Scientist: The target is a glyoxalase/bleomycin resistance protein/dioxygenase from Stigmatella: MNHLALVACDVPGMERFYRDYFGFQPGHGPGFLIGDRGFLLSIEPVEVPPEIPAWLHHGFHLASRSELLALHERMRERGVAMVEPVKEQGATVVFFCRDPGGYLVEVRARASP

The starting antibody Fv, numbered sequentially along each chain, is: VH: QVQLQESGPGLVKPSETLSLTCTVSGFSLSGYNVHWVRQAPGKGLEWLGVIFFRGSEYYNTPFTSRLTISVDTSKNQFSLKLSSVTAADTAVYYCARELNTYIDHWGQGTLVTVSS VL: EIVLTQSPDFQSVTPKEKVTITCRASQSLGRFFHWYQQKPDQSPKLLIKHKSYLVSGIPSRFSGSGSGTDFTLTINSLEAEDAATYYCQQAFQLPLTFGQGTKLEIK

Backbone model:
Amino acid sequence: MNHLALVACDVPGMERFYRDYFGFQPGHGPGFLIGDRGFLLSIEPVEVPPEIPAWLHHGFHLASRSELLALHERMRERGVAMVEPVKEQGATVVFFCRDPGGYLVEVRARASP
Amino acid sequence: QVQLQESGPGLVKPSETLSLTCTVSGFSLSGYNVHWVRQAPGKGLEWLGVIFFRGSEYYNTPFTSRLTISVDTSKNQFSLKLSSVTAADTAVYYCARELNTYIDHWGQGTLVTVSS
Amino acid sequence: EIVLTQSPDFQSVTPKEKVTITCRASQSLGRFFHWYQQKPDQSPKLLIKHKSYLVSGIPSRFSGSGSGTDFTLTINSLEAEDAATYYCQQAFQLPLTFGQGTKLEIK
């Protein structure tokens, strides 16, 4: 998989979210972001928020438990909408939040390096 | 059509466990977050907790020691157990389905009275 | 925990009047804010989602507005069937919370 396209009413807010928390860099114009290994994230403007299925989500795998916990705290301090709190399940640690467009975002890491 | 229906005893003795079941139809529990909300007579709505589509639970702070929410997706049912009840737990109990942060369908509600 | 404070708690209203109900949040909510209507002896019903988006089947006399911490529900020409209690709700973070409710009665 090499790209994801989302729609949003607040494209600048969506761009800031993915740059600030997931290390995306500006792409070739408004609404385009470039992640690891050239992964393309595009955010296209709409006037009405889409209906998103309750289970539909995308996710990020972080290198460590300590990175996940640090990100979670930084998101909470800066007012990111939180969904499922941090839970450790077997060999993994996970939480869910929402981006400014209302998309569900899963953040996951291995519980030990 | 999406429907949720609460069932369980209407009368529970103090110190015992309140137990309710929500039977759903028109959707799969494995795809939705479902909630319990209660309303004491003449009072506002009080959120009790949620079970997420992945099966994890989160309870409102006052209830973390007494409340259990569970799901049986094969029966299209989820349930509430509230232990050590008092008269303060007398309320109408609603089960509810969440769609993308808002509750789009509510059950009809069932009155549970806690009385000696 | 996010506190939602509605105003007024109660209002006696005349049909055809414009009615405004406010809800103030203890912190900014983004779009994660919804309105519910509860008629006497009934379950709550979703009225407006995401601050301002009217749910299918709800009459167009209802509208929602606001941003940040301040939100408003408006009924532009009240009808007798609108006598109910109205609740705001935040879904920005757990635990989910409701406002205390605003009861509208017909004069």
């Amino acid at each position: 998989m090499n790209h994801l396209a989302l729609v949003a009413c607040d494209v600048p807010g969506m761009e800031r979210f993915y740059r600030d928390y997931f290390g995306f860099q500006p792409g070739h114009g408004p609404g385009f972001l470039i992640g690891d290994r050239g992964f393309l994230l595009s955010i296209e403007p709409v006037e009405v928020p889409p209906e998103i299925p309750a289970w539909l989500h995308h996710g990020f795998h972080l290198a460590s438990r300590s990175e996940l916990l640090a990100l979670h705290e930084r998101m909470r301090e800066r007012g990111v909408a939180m969904v499922e709190p941090v839970k450790e399940q077997g060999a993994t640690v996970v939480f869910f939040c929402r981006d400014p467009g209302g998309y569900l975002v899963e953040v996951r890491a291995r519980a030990s390096p | 059509q999406v429907q949720l229906q609460e069932s369980g005893p209407g009368l529970v003795k103090p110190s015992e466990t309140l137990s309710l079941t929500c039977t759903v139809s028109g959707f799969s529990l494995s795809g939705y977050n479902v909630h319990w909300v209660r309303q004491a007579p003449g009072k506002g709505l009080e959120w009790l907790g949620v079970i997420f589509f992945r099966g994890s639970e989160y309870y409102n702070t006052p209830f973390t020691s007494r409340l259990t929410i569970s799901v049986d997706t094969s029966k299209n049912q989820f349930s509430l157990k509230l232990s050590s009840v008092t008269a303060a737990d007398t309320a109408v109990y609603y089960c509810a389905r969440e769609l993308n942060t808002y509750i789009d369908h509510w059950g009809q509600g069932t009155l549970v009275t806690v009385s000696s | 925990e996010i506190v939602l404070t509605q105003s007024p708690d109660f209002q006696s209203v005349t049909p055809k009047e414009k009615v405004t109900i406010t809800c103030r949040a203890s912190q900014s909510l983004g779009r994660f804010f919804h309105w519910y209507q509860q008629k006497p002896d009934q379950s709550p019903k979703l009225l407006i989602k995401h601050k301002s988006y009217l749910v299918s089947g709800i009459p167009s006399r209802f509208s929602g507005s606001g941003s940040g911490t301040d939100f408003t529900l408006t009924i532009n020409s009240l009808e007798a069937e609108d006598a109910a209690t109205y609740y705001c709700q935040q879904a920005f973070q757990l635990p989910l919370t409701f406002g205390q409710g605003t009861k509208l009665e017909i004069k």

All structures and binding outcomes here are computed, not measured.

Heavy-chain Phe53 rests against target Trp55, His57 and Leu104, heavy-chain Arg54 against target Phe96, and light-chain Tyr53 against target Val48 and Pro49. Does heavy-chain F53G+R54H + light-chain Y53F leave binding intact?

Colleague: No, it severely impairs predicted binding, so the starting design remains the incumbent. No reliable bound arrangement emerges. Removing the heavy-chain Phe53 ring may leave a gap, but the edits cannot be separated.

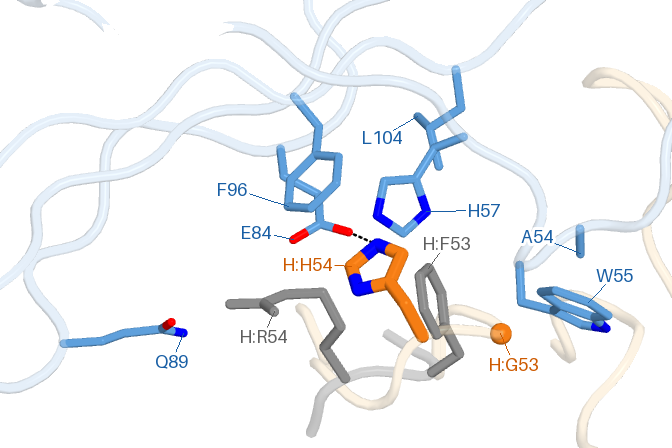
Heavy-chain F53G+R54H near target Trp55, His57 and Phe96, with old side chains gray, new ones orange and target residues blue. Dashes in these pictures mark polar contacts in a single prediction; the description keeps to bonds found in a majority of the models.

Scientist: Heavy-chain Tyr102 grazes target Glu51. With Y102F, does the binder become less sticky?

Colleague: No, it is predicted to be about equally sticky, and the incumbent stays. Phenylalanine grazes the same residue, suggesting the hydroxyl adds little here.

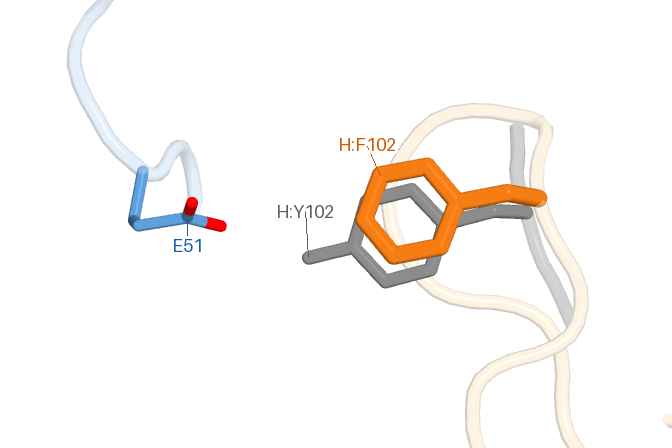
Heavy-chain Y102F beside target Glu51.

Scientist: Heavy-chain Arg54 meets target Phe96, and heavy-chain Glu57 brushes target Lys87. Light-chain Arg31 lies against target Pro49 and Gly101, hydrogen-bonding to the latter's backbone. How does heavy-chain R54G+E57Y + light-chain R31N fare against the incumbent?

Colleague: It fares far worse in the prediction and is dropped. Without a trustworthy pose, contacts cannot explain why.

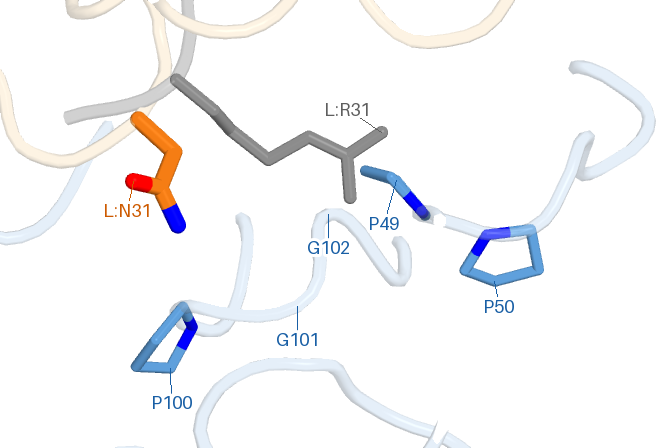
Light-chain R31N near target Pro49 and Gly101.

Scientist: Heavy-chain Tyr32 leans on target Ala54. Say what Y32F does to the interaction.

Colleague: Nothing notable; the modelled interaction holds, and the incumbent stays. The ring now only skims that alanine, and heavy-chain Phe53 loses contact with target His57, apparently at little cost.

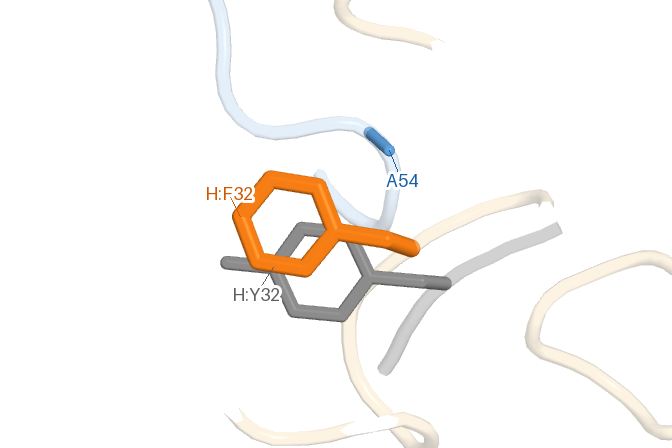
Heavy-chain Y32F beside target Ala54.

Scientist: Light-chain Arg31 touches target Pro49 and bonds to the Gly101 backbone. Does R31M leave binding intact?

Colleague: Yes, and it improves predicted binding, making this the incumbent. Methionine touches both residues without the hydrogen bond, while heavy-chain Asn100 gains one to target Gly102's backbone. An uncharged, flexible side chain probably suits this proline and glycine surface.

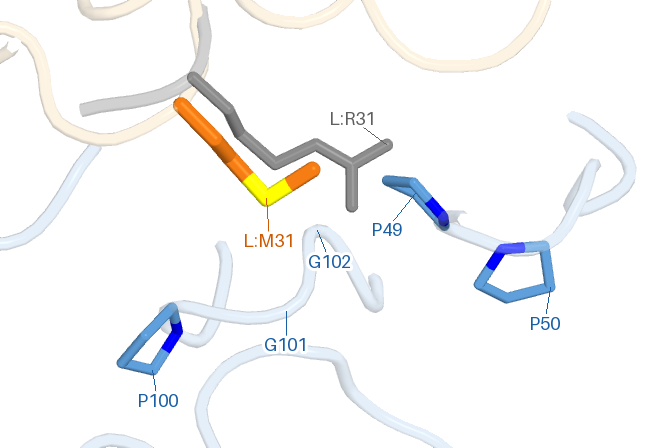
Light-chain R31M near target Pro49 and Gly101.

Scientist: Heavy-chain Leu99 lightly contacts target Ile52, Pro53 and Ala54. Is the L99K mutant less sticky?

Colleague: No, its computed stickiness is about equal, and it is not kept. Lysine forms a salt bridge with target Glu51, but heavy-chain Asn100 loses its new bond, so the effects may cancel.

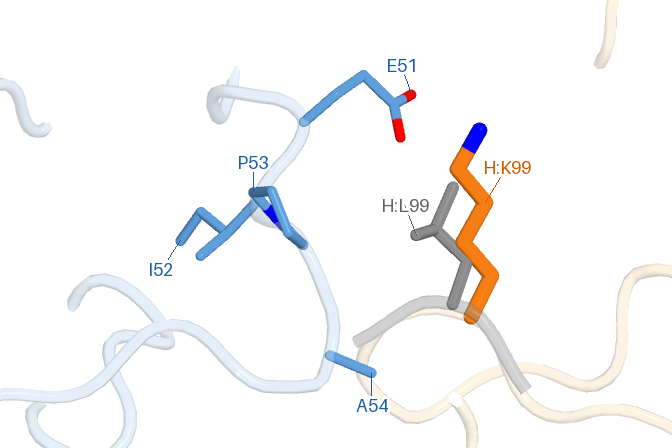
Heavy-chain L99K alongside target Glu51 through Ala54.

Scientist: Heavy-chain Phe53 contacts target Trp55 and Leu104. Light-chain Tyr53 covers target Val48 and Pro49 and bonds to the Glu47 backbone. Light-chain Gln93 and Leu94 graze target Met82, the leucine also Val83. How does heavy-chain F53N + light-chain Y53I+Q93F+L94I fare?

Colleague: Far worse than the incumbent, by prediction, so it is discarded. Light-chain Phe93 and Ile94 settle against target Met82 and Val83, respectively. However, heavy-chain Asn53 scarcely reaches the target, and light-chain Ile53 retains only target Pro49. Losing the two original rings plausibly outweighs the gains.

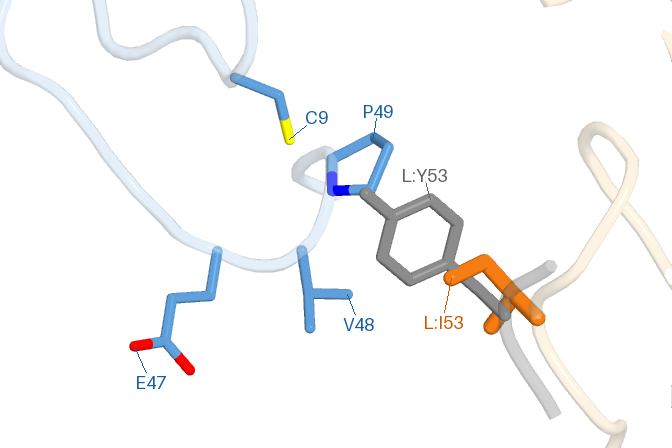
Light-chain Y53I near target Glu47, Val48 and Pro49.

Scientist: Heavy-chain Phe53 sits on target Trp55 and Leu104, heavy-chain Ser56 hydrogen-bonds to target Glu84, and light-chain Gln93 brushes target Met82. What does heavy-chain F53W+S56R + light-chain Q93N do to the interaction?

Colleague: It tightens the predicted interaction and becomes the incumbent. Tryptophan spans target Ala54, Trp55 and His57 and bonds to the Ala54 backbone. Arginine forms a salt bridge with target Glu84 and bonds to the Pro85 backbone, though close to positive Lys87. Asparagine bonds to target Met82's backbone. These added bonds may help, but no edit can claim sole credit.

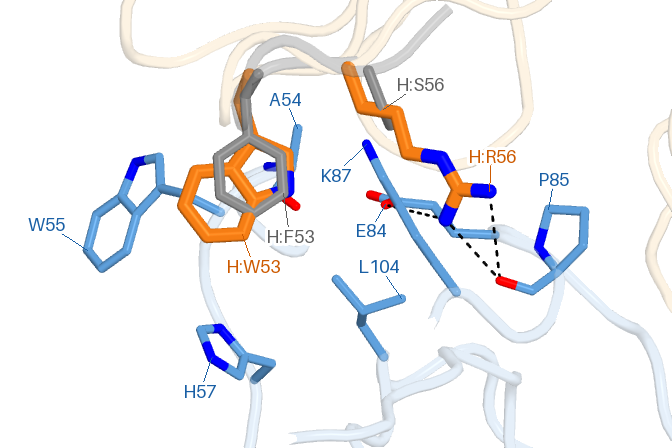
Heavy-chain F53W+S56R near target Ala54, Trp55, Glu84 and Lys87.

Scientist: Light-chain Phe92 covers target Gly79, Val80 and Ala81, and pairs backbone to backbone with Met82. Does F92H leave binding intact?

Colleague: Yes, and predicted binding improves, so it is carried forward. Histidine keeps the target Ala81 and Met82 contacts and adds a hydrogen bond to the Gly79 backbone. A polar ring probably suits this exposed backbone better than a purely hydrophobic one.

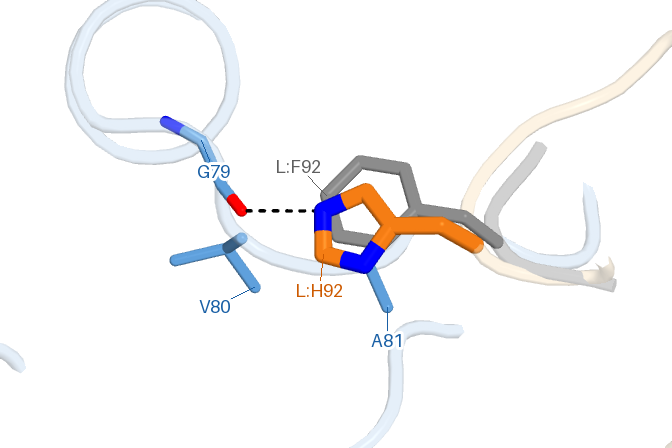
Light-chain F92H beside target Gly79, Val80 and Ala81.

Scientist: Heavy-chain Gly31 skims target Ala54 and Trp55, and heavy-chain Arg56 engages target Glu84, Pro85 and Lys87. Light-chain Phe32 contacts target Ala81, Arg98 and Gly102, and light-chain Asn93 bonds to target Met82. With heavy-chain G31L+R56G + light-chain F32Y+N93V, is the binder less sticky?

Colleague: Yes, it is predicted to be much less sticky, and the incumbent stands. Leucine reaches target Trp55, and tyrosine bonds to the target backbone at Asp99 and Gly102. But glycine and valine forfeit their predecessors' bonds, and heavy-chain Trp53 loses target Ala54 and Leu104. Together, those losses may dominate.

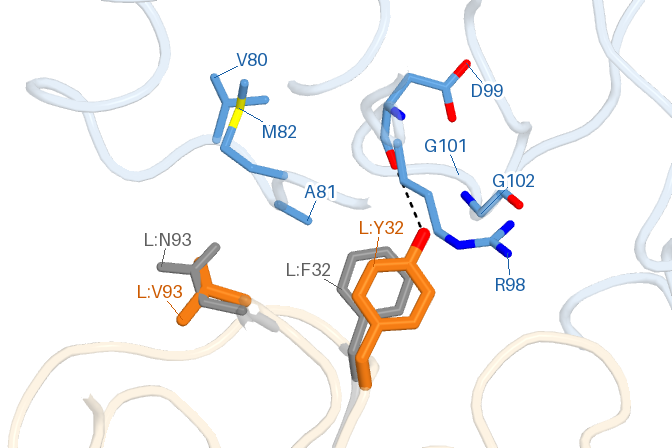
Light-chain F32Y+N93V near target Met82, Arg98, Asp99 and Gly102.

Scientist: Heavy-chain Arg56 has its salt bridge to target Glu84 and its bond to Pro85. How does R56S alone fare?

Colleague: About equally in the prediction, so the incumbent keeps arginine. Serine hydrogen-bonds to target Glu84 and Lys87, which seems sufficient. The earlier gain therefore probably owed more to heavy-chain Trp53, light-chain Asn93 or both.

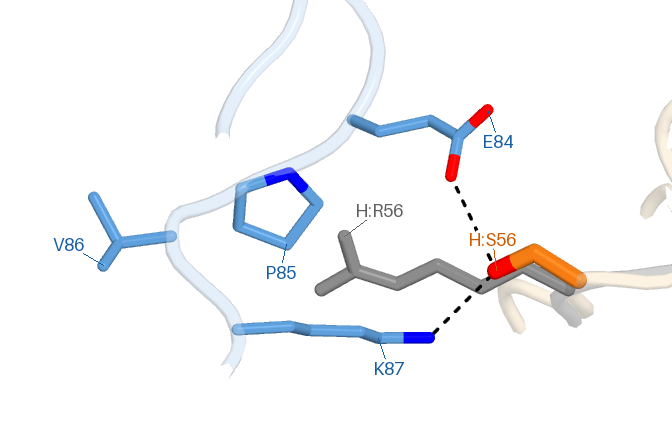
Heavy-chain R56S near target Glu84, Pro85 and Lys87.

Scientist: Heavy-chain Asn100 rests on target Ile52. Say what N100M does to the interaction.

Colleague: It loosens the modelled interaction and is rejected. Methionine touches both target Ile52 and Gly102, so contacts alone do not explain the decline. The site may prefer something small and polar.

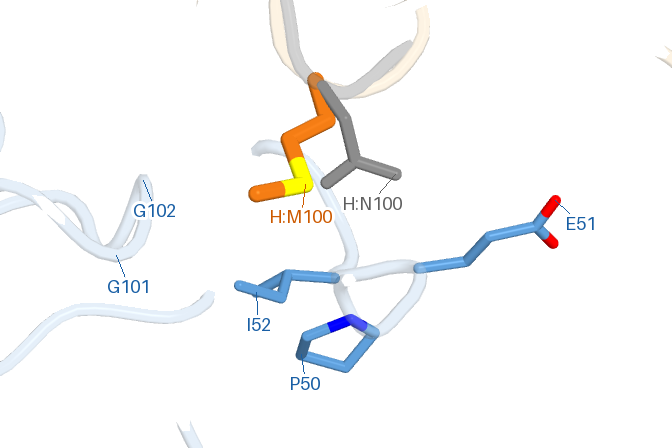
Heavy-chain N100M near target Ile52 and Gly102.

Scientist: In the heavy chain, Tyr32 grazes target Ala54, Arg56 pairs with target Glu84, Glu57 has no lasting contact, and Asn100 meets target Ile52. Does Y32Q+R56S+E57T+N100S leave binding intact?

Colleague: Yes, and it improves computed binding, giving a new incumbent. Glutamine still grazes target Ala54, and threonine brushes target Lys87. Heavy-chain Ser56 bonds to target Glu84, and heavy-chain Ser100 to target Ile52's backbone. That last bond fits a preference for small polar residues there, although its contribution is not isolated.

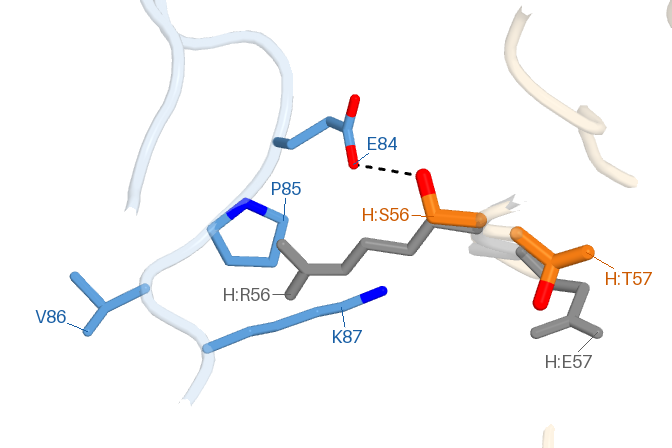
Heavy-chain R56S+E57T near target Glu84 and Lys87.

Scientist: Heavy-chain Leu99 now touches target Glu51, light-chain Val55 makes no consistent contact, and light-chain Leu94 skims target Met82 and Val83. Does heavy-chain L99K + light-chain V55A+L94T make the binder less sticky?

Colleague: No, it is predicted to be stickier and becomes the incumbent. Threonine nestles against target Val83 and bonds to the backbone there and at Met82. Alanine stays out of contact. Lysine lies against target Glu51, which heavy-chain Ser100 and Tyr102 now also engage. Since L99K alone changed little earlier, threonine is a plausible contributor, though the background differs.

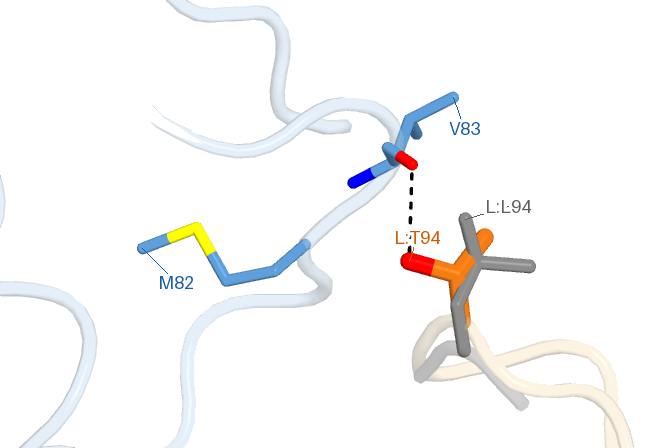
Light-chain L94T beside target Met82 and Val83.

Scientist: Heavy-chain Phe52 lies across target Val83 and Glu84. How does F52H fare?

Colleague: It fares worse in the prediction, so phenylalanine stays. Histidine hydrogen-bonds to target Glu84 but loses Val83, and light-chain Thr94 loses its backbone bonds. A hydrophobic ring may cover the valine and steady the neighboring loop.

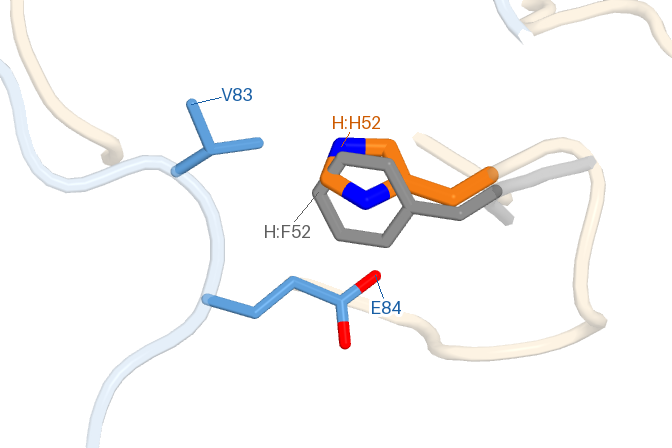
Heavy-chain F52H beside target Val83 and Glu84.

Scientist: Heavy-chain Asn33 brushes target Ala54, heavy-chain Trp53 covers target Ala54, Trp55, His57 and Leu104, and light-chain Lys49 forms a salt bridge with target Glu51. What does heavy-chain N33M+W53R + light-chain K49N do?

Colleague: It greatly loosens the predicted interaction, and the incumbent stays. Methionine settles on target Ala54, but arginine retains only target Trp55, and asparagine loses the salt bridge. Heavy-chain Lys99 bridges to target Glu51 instead, while heavy-chain Ser100 and Tyr102 lose their bonds to it. Disrupting both patches is the likely cost.

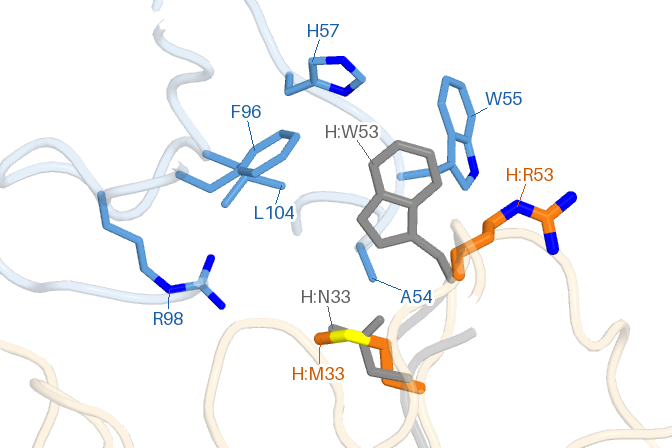
Heavy-chain N33M+W53R near target Ala54, Trp55, His57 and Leu104.

Scientist: Light-chain Phe32 fits against target Ala81, Arg98 and Gly102. Does F32W leave binding intact?

Colleague: No, it impairs predicted binding and is not kept. Tryptophan trades target Ala81 for Gly101. The salt bridge from heavy-chain Glu98 to target Arg98 disappears, and light-chain Met31 and His50 lose contacts too, suggesting the larger ring crowds its neighbors.

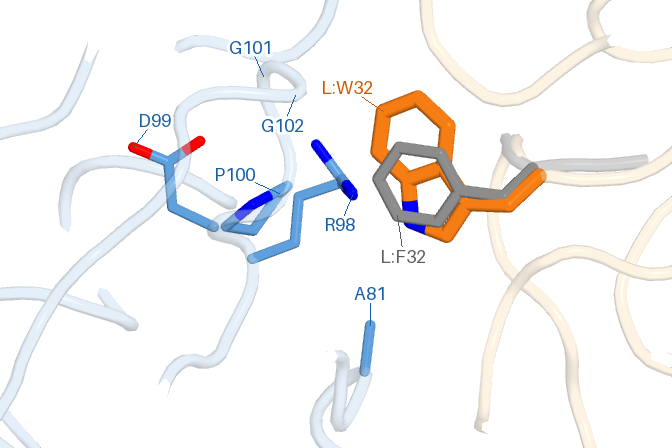
Light-chain F32W near target Ala81, Arg98 and Gly101.

Scientist: Heavy-chain Trp53 bonds to the target backbone at Ala54, light-chain His92 at Gly79 and Met82, and light-chain Thr94 at Met82 and Val83. With heavy-chain W53F + light-chain H92F+T94L, is the binder less sticky?

Colleague: Yes, far less sticky by prediction, so the incumbent stands. Both phenylalanines still lie against their patches and leucine makes only glancing contact, but all those hydrogen bonds vanish. This suggests they matter collectively, though contacts with target Glu51 are also lost.

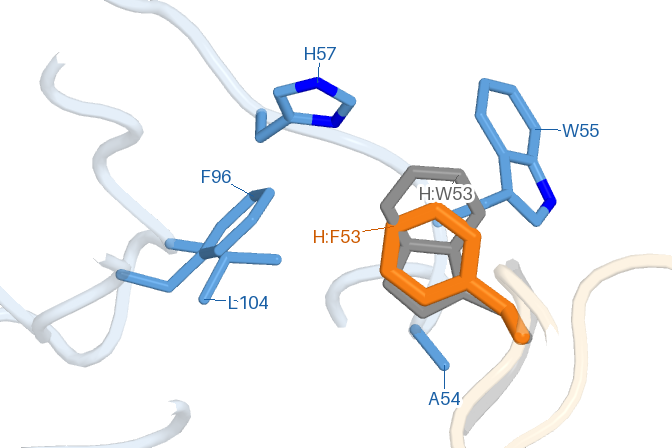
Heavy-chain W53F near target Ala54, Trp55, His57 and Leu104.

Scientist: Which design is best overall?

Colleague: The incumbent, with far better predicted binding than the start. It carries heavy-chain Y32Q+F53W+E57T+L99K+N100S and light-chain R31M+V55A+F92H+Q93N+L94T: VH: QVQLQESGPGLVKPSETLSLTCTVSGFSLSGQNVHWVRQAPGKGLEWLGVIFWRGSTYYNTPFTSRLTISVDTSKNQFSLKLSSVTAADTAVYYCAREKSTYIDHWGQGTLVTVSS VL: EIVLTQSPDFQSVTPKEKVTITCRASQSLGMFFHWYQQKPDQSPKLLIKHKSYLASGIPSRFSGSGSGTDFTLTINSLEAEDAATYYCQQAHNTPLTFGQGTKLEIK

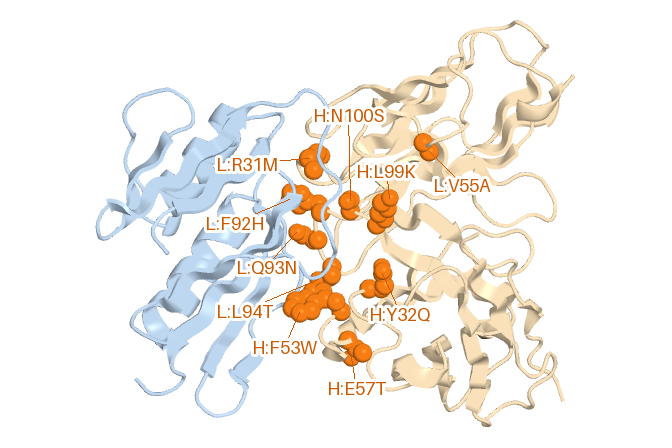
The final complex, with the target pale blue, the binder pale orange and side chains that differ from the start as orange spheres.

Scientist: What does this target want from a binder?

Colleague: The predictions favor hydrogen bonds to its loop backbones, supported by well-fitted rings. Polar light-chain His92, Asn93 and Thr94 follow target Gly79 through Val83. Heavy-chain Trp53 bonds to target Ala54 while covering Trp55, His57 and Leu104, and small heavy-chain Ser100 bonds to target Ile52. Of these, only light-chain His92 shows its benefit in isolation.

They also favor uncharged methionine at light-chain 31, and phenylalanine at light-chain 32 and heavy-chain 52, while serine suffices at heavy-chain 56. The best design keeps light-chain Tyr53 over target Val48 and Pro49, with salt bridges from light-chain Lys49 to target Glu51 and from heavy-chain Glu98 to target Arg98.

They disfavor tryptophan at light-chain 32, histidine at heavy-chain 52 and methionine at heavy-chain 100. Removing the ring at heavy-chain 53 also looks risky: every mutant lacking it has far worse predicted binding, although each carries other edits too.